A binder for this DUF3617 family protein from Gammaproteobacteria must satisfy several kinds of chemistry at once. The site presents a β-strand whose backbone amides and carbonyls need hydrogen-bond partners, while the surrounding surface mixes nonpolar side chains, which favor burial, with charged ones, which are costly to remove from water.

Target sequence: MKIFSNLTLALLLASPSMVAYAHEEADEFCSELESFLISVKPEETRGLTLRTFWGARVEGDNIVMGSKTCEHDDYEPGKNLCSYLMEHSSTEFAGYNAKRILNCLASAPGIGQDVDIHSGSFSTTFGSPDRGALVDLDFLPDKEAGEMVLRLQADGY

Starting minibinder, 89 residues: NLIKDEDENREIYSVNRKQMVEALEEYLKNVPLTEKQRALTESILAKAKILVKQYPSTREFLDKLMGSLSDDEKILLPEVLQAYAYAHQ

In silico complex, binder last:
């Protein structure tokens, strides 16, 4: 079940009164992210790309105000993470999507609700020195398309 | 309208020109609005009703509508369309 309703999904993450729901979703998200990262074998590179659009543009006879796309190259653990992101990501506040991933992976204190992420490139490791993955997260604008691009890549070792 | 395309892994929130008018009408009917929100929604709706008849091209319609909106109206319109997309998925 969608947790509350599709009407409030994006607003849940932006509202202080919804902090409890956002925390519970973050726990589920971190589990999905970790399952993806654990799945990446040594010598493998796996990833996904979430693109979001928020604004107003014409496509054919329609006015598109928002869209999102998650590419996973048919990698099943990536498809599962993409399915979660398609249901639980923000189109309007795309920096929140990057913040959620960083908060799952960071050894440092969590990035607070008042911090806005506009763009960035981040790298870390997941797992142990002998078995794990090198993780890259890029959150960058595609100015030609008018979209934000969130790219997660894991290189297994 | 929320359109899901699993073959392209894409979700799209969109309206055509007539659905923009419908979205504004539904927002007025179904959403508890402050006096300011109601006035802004009614103002946008009046403009959209005129422009949908004057401009059959979606690009011309959107350009004229957005050019006619106040800053407060521009902030409100995406909220109206998001509510419509959610209600009609």
């Amino acid at each position: 079940m969608k947790i509350f309703s599709n009407l409030t999904l994006a607003l849940l993450l932006a509202s202080p009164s919804m902090v409890a729901y956002a925390h519970e979703e973050a726990d589920e998200f971190c589990s999905e992210l970790e399952s993806f990262l654990i799945s990446v074998k040594p010598e493998e590179t796996r990833g996904l790309t979430l693109r979001t659009f928020w604004g107003a543009r014409v496509e054919g006879d329609n006015i598109v105000m928002g869209s999102k796309t998650c590419e996973h190259d048919d990698y099943e653990p990536g498809k599962n993470l993409c399915s979660y992101l398609m249901e639980h990501s923000s189109t309007e506040f795309a920096g929140y999507n990057a913040k959620r991933i960083l908060n799952c992976l960071a050894s440092a204190p969590g990035i607070g609700q008042d911090v806005d992420i506009h763009s960035g490139s981040f790298s870390t490791t997941f797992g142990s020195p002998d078995r794990g993955a090198l993780v890259d997260l890029d959150f960058l604008p595609d100015k030609e398309a008018g979209e934000m691009v969130l790219r997660l890549q894991a290189d297994g070792y | 309208n929320l359109i899901k395309d699993e073959d392209e892994n894409r979700e799209i929130y969109s309206v055509n020109r007539k659905q923009m008018v419908e979205a504004l009408e539904e927002y007025l009917k179904n959403v508890p609005l402050t006096e300011k929100q109601r006035a802004l929604t009614e103002s946008i709706l009046a403009k959209a009703k005129i422009l949908v008849k004057q401009y059959p091209s979606t690009r011309e319609f959107l350009d004229k509508l957005m050019g006619s909106l106040s800053d407060d109206e521009k902030i409100l319109l995406p909220e109206v369309l998001q509510a419509y997309a959610y209600a009609h998925q």

All structures and binding outcomes described here are computational predictions, untested by experiment. In the starting model, the binder's second strand pairs with the target backbone between Ile63 and Cys70. Its third helix rests against target Val58, Asp61 and Ile63, and its fourth against target Trp54 and Met65. Each design makes replacements in the incumbent, the best binder up to that point.

## Design 1: p.Gln82His

With p.Gln82His, predicted affinity increases. Gln82, in the binder's fourth helix, only grazes target Trp54, Met65 and Glu92, whereas histidine packs against Trp54. A flat imidazole ring probably offers the indole a better-defined surface than a flexible amide does. This design becomes the incumbent.

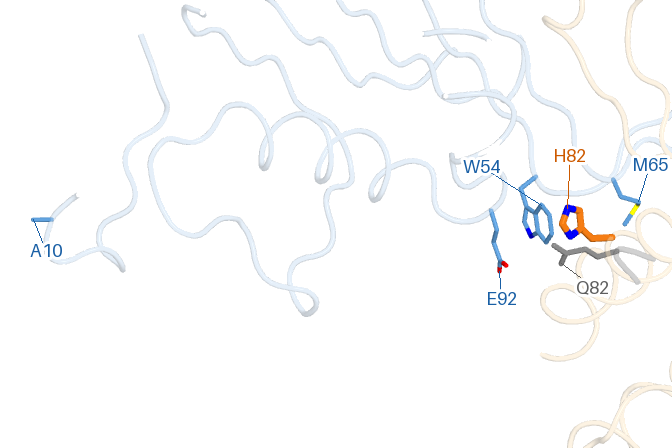
Close-up of p.Gln82His, with the old side chain gray, the new one orange, and target residues including Trp54, Met65 and Glu92 blue. Throughout, dashed lines are the polar contacts of just the one model drawn; the description keeps to bonds found in a majority of the models.

## Design 2: p.Asn9Tyr/p.Met20Asn

The p.Asn9Tyr/p.Met20Asn design is predicted to bind far worse and is set aside. In the incumbent, strand residue Asn9 pairs with the backbone of target Cys70, and first-helix Met20 lies against target Ile63. The variant cannot be placed reliably, so its contacts are unknown. Either a bulky ring on the strand or a polar amide at a hydrophobic contact could be responsible.

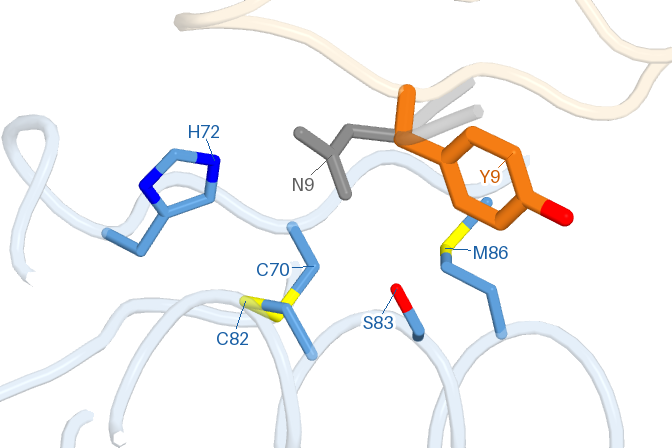
The p.Asn9Tyr replacement with target Cys70, His72, Cys82, Ser83 and Met86.

## Design 3: p.Arg10Lys/p.Leu62Ala

The combination p.Arg10Lys/p.Leu62Ala scores below the incumbent. On the binder's strand, Arg10 sits near the similarly charged target Arg57, while lysine merely brushes target Lys68, Thr69 and Met86. In the third helix, Leu62 spans target Ala56, Arg57, Val58 and Ile63, of which alanine reaches only Ile63. Lost packing is a plausible cause, although this pair alone cannot establish it.

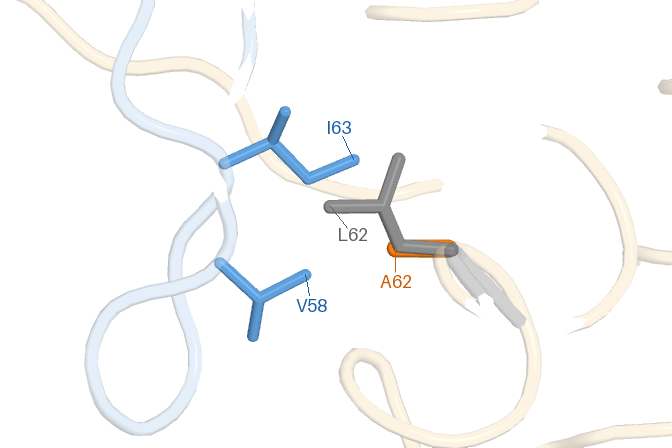
The p.Leu62Ala replacement beside target Val58 and Ile63, with the old binder superimposed on the new pose.

## Design 4: p.Leu62Ala

On its own, p.Leu62Ala is also expected to give a weaker binder. The methyl group again retains target Ile63 but gives up Ala56, Arg57 and Val58, and binder Thr58 loses its hydrogen bond to the backbone of target Asp61. The truncation is thus sufficient for a penalty, suggesting that leucine's reach helps seat the third helix. Leu62 stays.

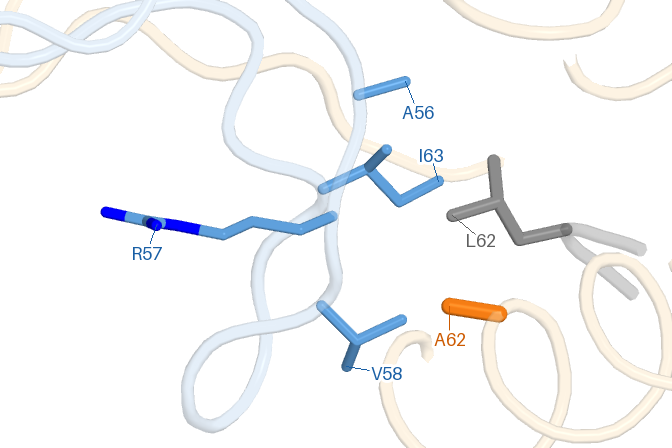
The p.Leu62Ala replacement among target Ala56, Arg57, Val58 and Ile63.

## Design 5: p.Glu25Lys/p.Leu62Ala

Predicted affinity decreases with p.Glu25Lys/p.Leu62Ala. Position 25, in the binder's first helix, has no persistent target contact with either charge, and Ala62 keeps only target Val58 and Ile63. Other contacts shift: binder His82 gains a hydrogen bond to target Trp54, for example, while binder Pro78 loses its packing there. Neither the charge reversal nor these adjustments appear to make up for the missing leucine.

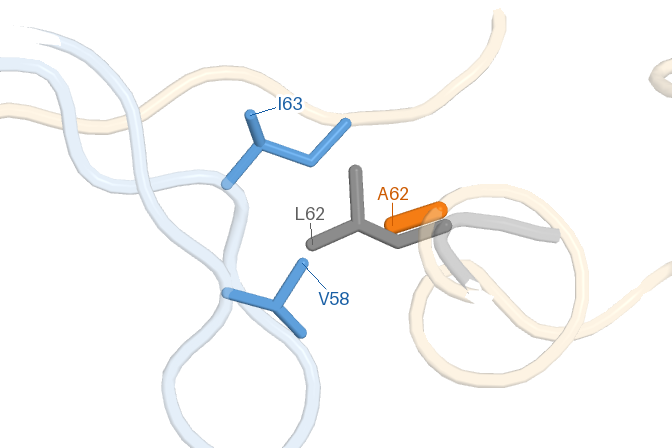
Target Val58 and Ile63 around p.Leu62Ala, with the old binder overlaid on the new pose.

## Design 6: p.Arg10Tyr/p.Glu11Trp

The design carrying p.Arg10Tyr/p.Glu11Trp is predicted to bind worse. On the binder's strand, Tyr10 removes a positive charge near target Arg57 and lies against Thr69. Binder Trp11 preserves backbone pairing with target Lys68, but packs on that lysine where glutamate packs on target Met86. Farther away, binder Phe61 and Pro78 lose their packing with target Ile63 and Trp54, respectively, so accommodating the new rings may disturb the helices.

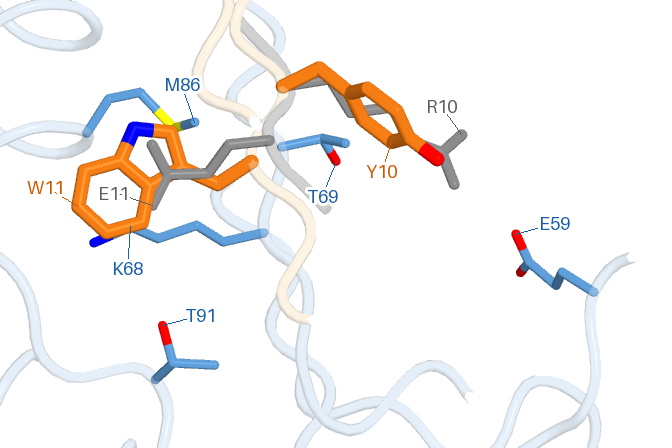
The p.Arg10Tyr/p.Glu11Trp pair with target Glu59, Lys68, Thr69, Met86 and Thr91.

## Design 7: p.Asn9Asp

Predicted affinity is essentially unchanged by p.Asn9Asp, which is not adopted. The aspartate loses the backbone hydrogen bond to target Cys70 and only skims the nearby surface, while binder Glu11 ceases to pack against target Met86. This end of the strand pairing seems able to loosen at little cost.

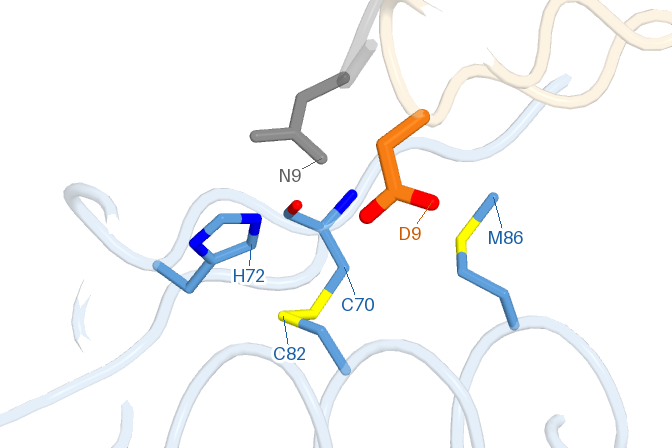
The p.Asn9Asp replacement near target Cys70, His72, Cys82 and Met86.

## Design 8: p.Arg10Tyr

Taken alone, p.Arg10Tyr scores about level with the incumbent, which remains in place. Tyrosine exchanges proximity to target Arg57 for packing on Thr69, and binder Ile12 gains contact with target Ser67. Relieving the apparent repulsion brings no net benefit. By inference, the decline in design 6 comes from Trp11 or from the two rings together.

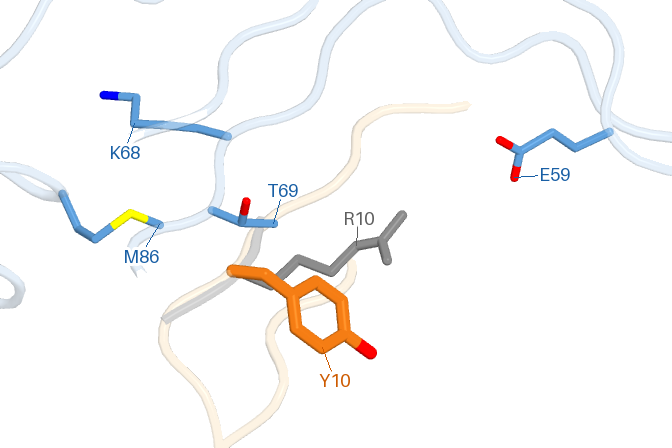
The p.Arg10Tyr replacement with target Glu59, Lys68, Thr69 and Met86.

## Design 9: p.Met20Arg/p.Leu77Phe

The p.Met20Arg/p.Leu77Phe design is expected to be a much weaker binder. In the incumbent, Met20 contacts target Ile63, while fourth-helix Leu77 has no consistent partner on the target. No trustworthy model of the new complex emerges. As in design 2, a polar side chain displaces methionine, which suggests that position 20 needs hydrophobic character, though neither design isolates that replacement.

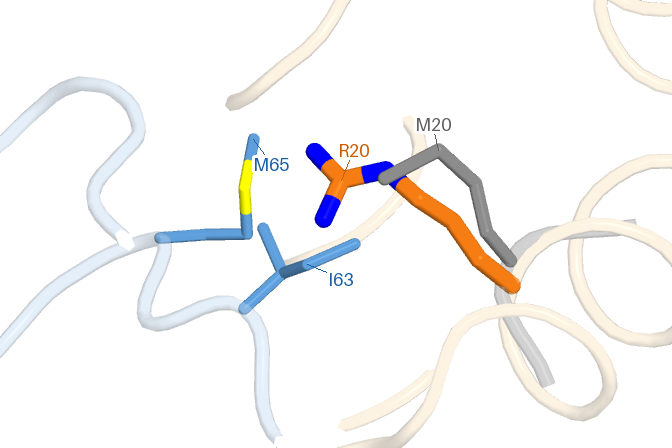
The p.Met20Arg replacement near target Ile63 and Met65, with the variant superimposed on the earlier design's pose.

## Design 10: p.Glu79Arg

With p.Glu79Arg, predicted affinity increases greatly. Glu79, in the binder's fourth helix, makes no lasting target contact, but arginine both packs against target Glu92 and forms a salt bridge with it. The gain probably reflects a long, positively charged side chain reaching a carboxylate that glutamate would repel. The new incumbent carries Arg79 along with His82.

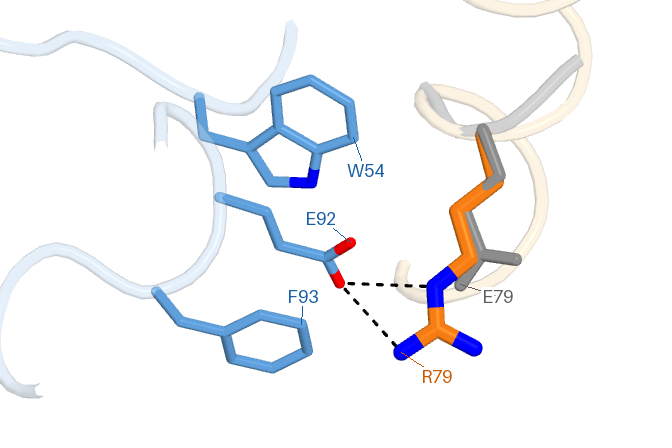
The p.Glu79Arg replacement beside target Trp54, Glu92 and Phe93.

## Design 11: p.Glu11Tyr/p.Tyr13Val

The pair p.Glu11Tyr/p.Tyr13Val leaves predicted binding about the same and is not carried forward. Both strand positions keep their backbone pairing. Binder Tyr11 adds packing on target Lys68 and a hydrogen bond to Glu87, while binder Val13 still packs on target Met65 but no longer on Gly66. Binder Asn9 also loses its bond to target Cys70. Gains and losses may simply cancel.

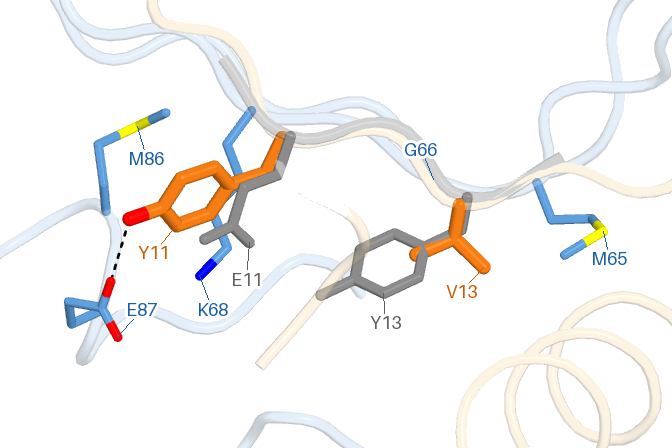
The p.Glu11Tyr/p.Tyr13Val pair with target Met65, Gly66, Lys68, Met86 and Glu87.

## Design 12: p.Asn16Thr/p.Leu81Val

The p.Asn16Thr/p.Leu81Val design scores above the incumbent and succeeds it. Local contacts do not explain why: binder loop residue 16 stays at the fringe of target Asp61 and Asn62, and fourth-helix residue 81 stays against target Met65. Elsewhere, binder Lys4 gains a salt bridge to target Glu87, binder Tyr13 trades packing on target Met65 for Thr91, and binder Thr58 loses its hydrogen bond to target Asp61. A small repositioning may be involved, but neither replacement can be credited separately.

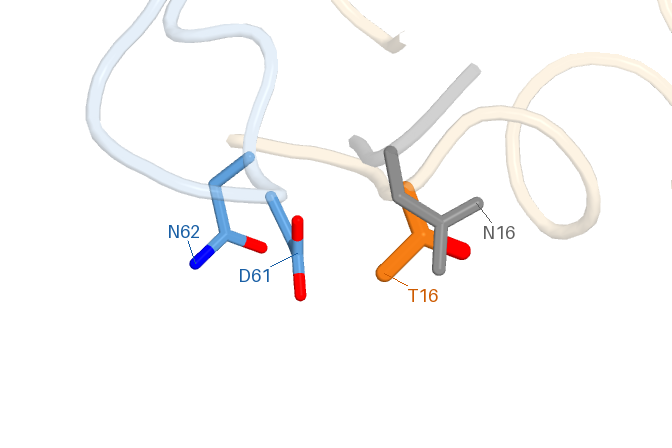
The p.Asn16Thr replacement next to target Asp61 and Asn62.

## Design 13: p.Arg59Lys

The p.Arg59Lys design is predicted to bind about as well as the incumbent. Arg59, in the binder's third helix, rests on target Val58, which lysine scarcely reaches. With the positive charge preserved, that packing appears to matter little. Arginine is retained.

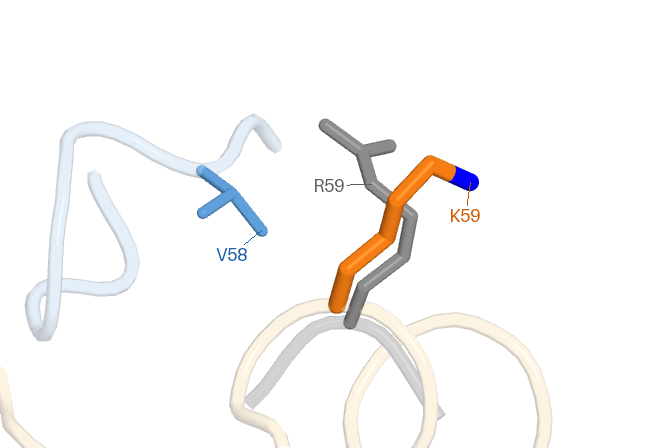
The p.Arg59Lys replacement beside target Val58.

## Design 14: p.Thr16Asn/p.Arg79Phe

A weaker binder is expected from p.Thr16Asn/p.Arg79Phe. Binder residue 16 remains marginal to the interface. Phe79 packs against target Trp54 and Glu92 but cannot reproduce arginine's salt bridge, and binder Lys4 and Tyr13 lose their contacts with target Glu87 and Thr91, respectively. Aromatic packing seems a poor substitute for the charge pair, although the reversion at position 16 may contribute.

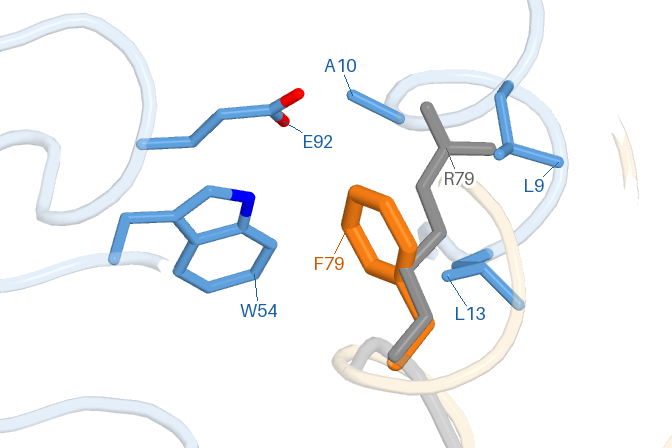
The p.Arg79Phe replacement with target residues including Trp54 and Glu92, the old binder overlaid on the new pose.

## Design 15: p.Thr58Ser

Predicted affinity holds steady with p.Thr58Ser, and the incumbent stands. Lacking threonine's methyl group, this third-helix residue loses target Ile63 but still packs on Val58 and Asp61, and it gains a hydrogen bond to the Asp61 backbone. The polar contact may offset the smaller nonpolar surface.

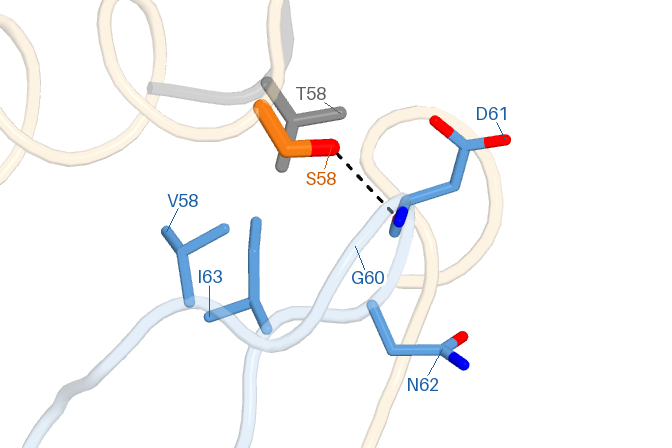
The p.Thr58Ser replacement among target Val58, Gly60, Asp61, Asn62 and Ile63.

## Design 16: p.Asn9Val

The p.Asn9Val design scores on a par with the incumbent and is not kept. Valine maintains backbone pairing with target Cys70 and packing on Met86, but loses packing on target Cys70 and Cys82. Binder Asp7 gains backbone bonds to target His72 and Asp73 while approaching the latter's negative charge, and binder Lys4 loses its salt bridge. Longer pairing, with these trade-offs, yields no evident advantage.

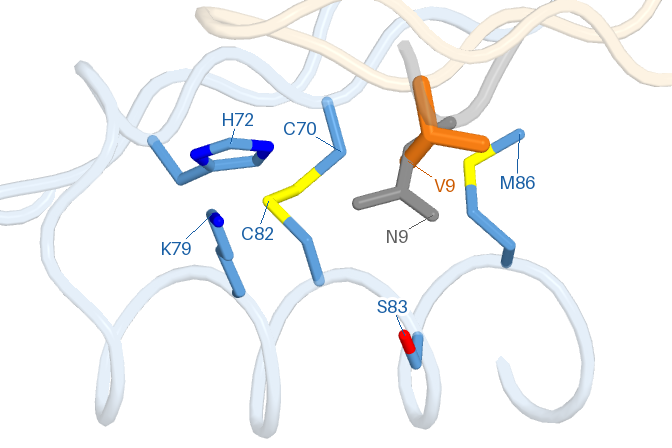
The p.Asn9Val replacement with target residues including Cys70, His72, Cys82 and Met86.

## Design 17: p.Val15Leu

No clear change in predicted affinity follows p.Val15Leu, so valine stays. Leucine keeps the strand's backbone bond to target Ile63 and adds packing against it. Binder Met20, Thr58, Phe61 and Leu62 already contact that isoleucine, perhaps leaving little to gain from further burial.

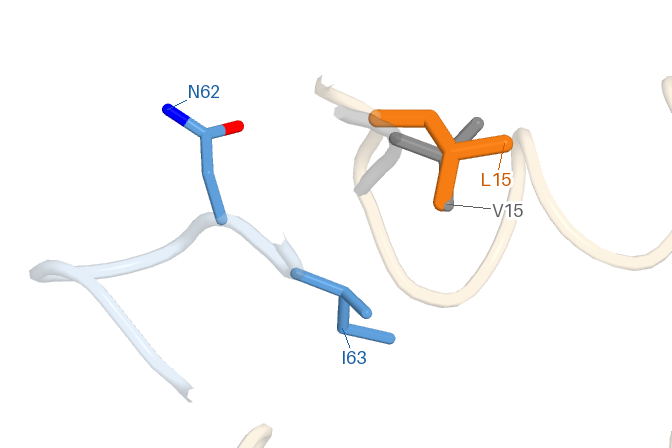
The p.Val15Leu replacement beside target Asn62 and Ile63.

## Design 18: p.Ser14His

The p.Ser14His design is expected to be a comparable binder and does not displace the incumbent. Like serine, histidine at this strand position lies against target Val64, and it adds packing and a hydrogen bond with target Asn62. The new bond may do little more than replace bonds to water.

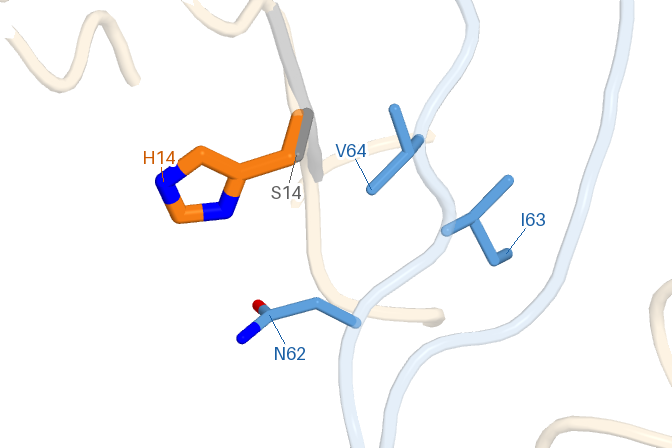
The p.Ser14His replacement with target Asn62, Ile63 and Val64, the old binder superimposed on the new pose.

## What the predictions favor

The best overall is design 12, which differs from the start by p.Asn16Thr/p.Glu79Arg/p.Leu81Val/p.Gln82His. It is predicted to bind far better than the starting minibinder, and its interface is modelled with confidence.

Final sequence: NLIKDEDENREIYSVTRKQMVEALEEYLKNVPLTEKQRALTESILAKAKILVKQYPSTREFLDKLMGSLSDDEKILLPRVVHAYAYAHQ

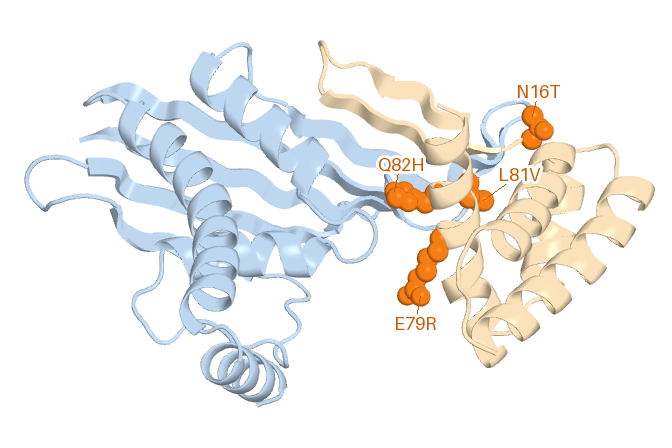
The whole final complex, with the target pale blue, the binder pale orange, and side chains that differ from the start as orange spheres.

The predictions favor a binder whose strand pairs through positions 9, 11, 13 and 15 with the target backbone from Cys70 to Ile63. This strand accepts varied side chains, and extra contacts along it bring no clear gain. The helices are more selective. Binder position 79 does best with positively charged arginine opposite target Glu92, position 82 with a histidine ring against target Trp54, and position 62 with a leucine-sized hydrophobe spanning target Ala56, Arg57, Val58 and Ile63. A small hydroxyl-bearing residue suffices at binder position 58. Binder Val81, against target Met65, and loop residue Thr16 are supported as a pair.

The same predictions argue against alanine at binder position 62 and glutamate at 79. With less certainty, because the evidence comes from paired replacements, they also discourage phenylalanine at 79, tryptophan at 11, and a polar or charged residue in place of the binder's Met20 against target Ile63.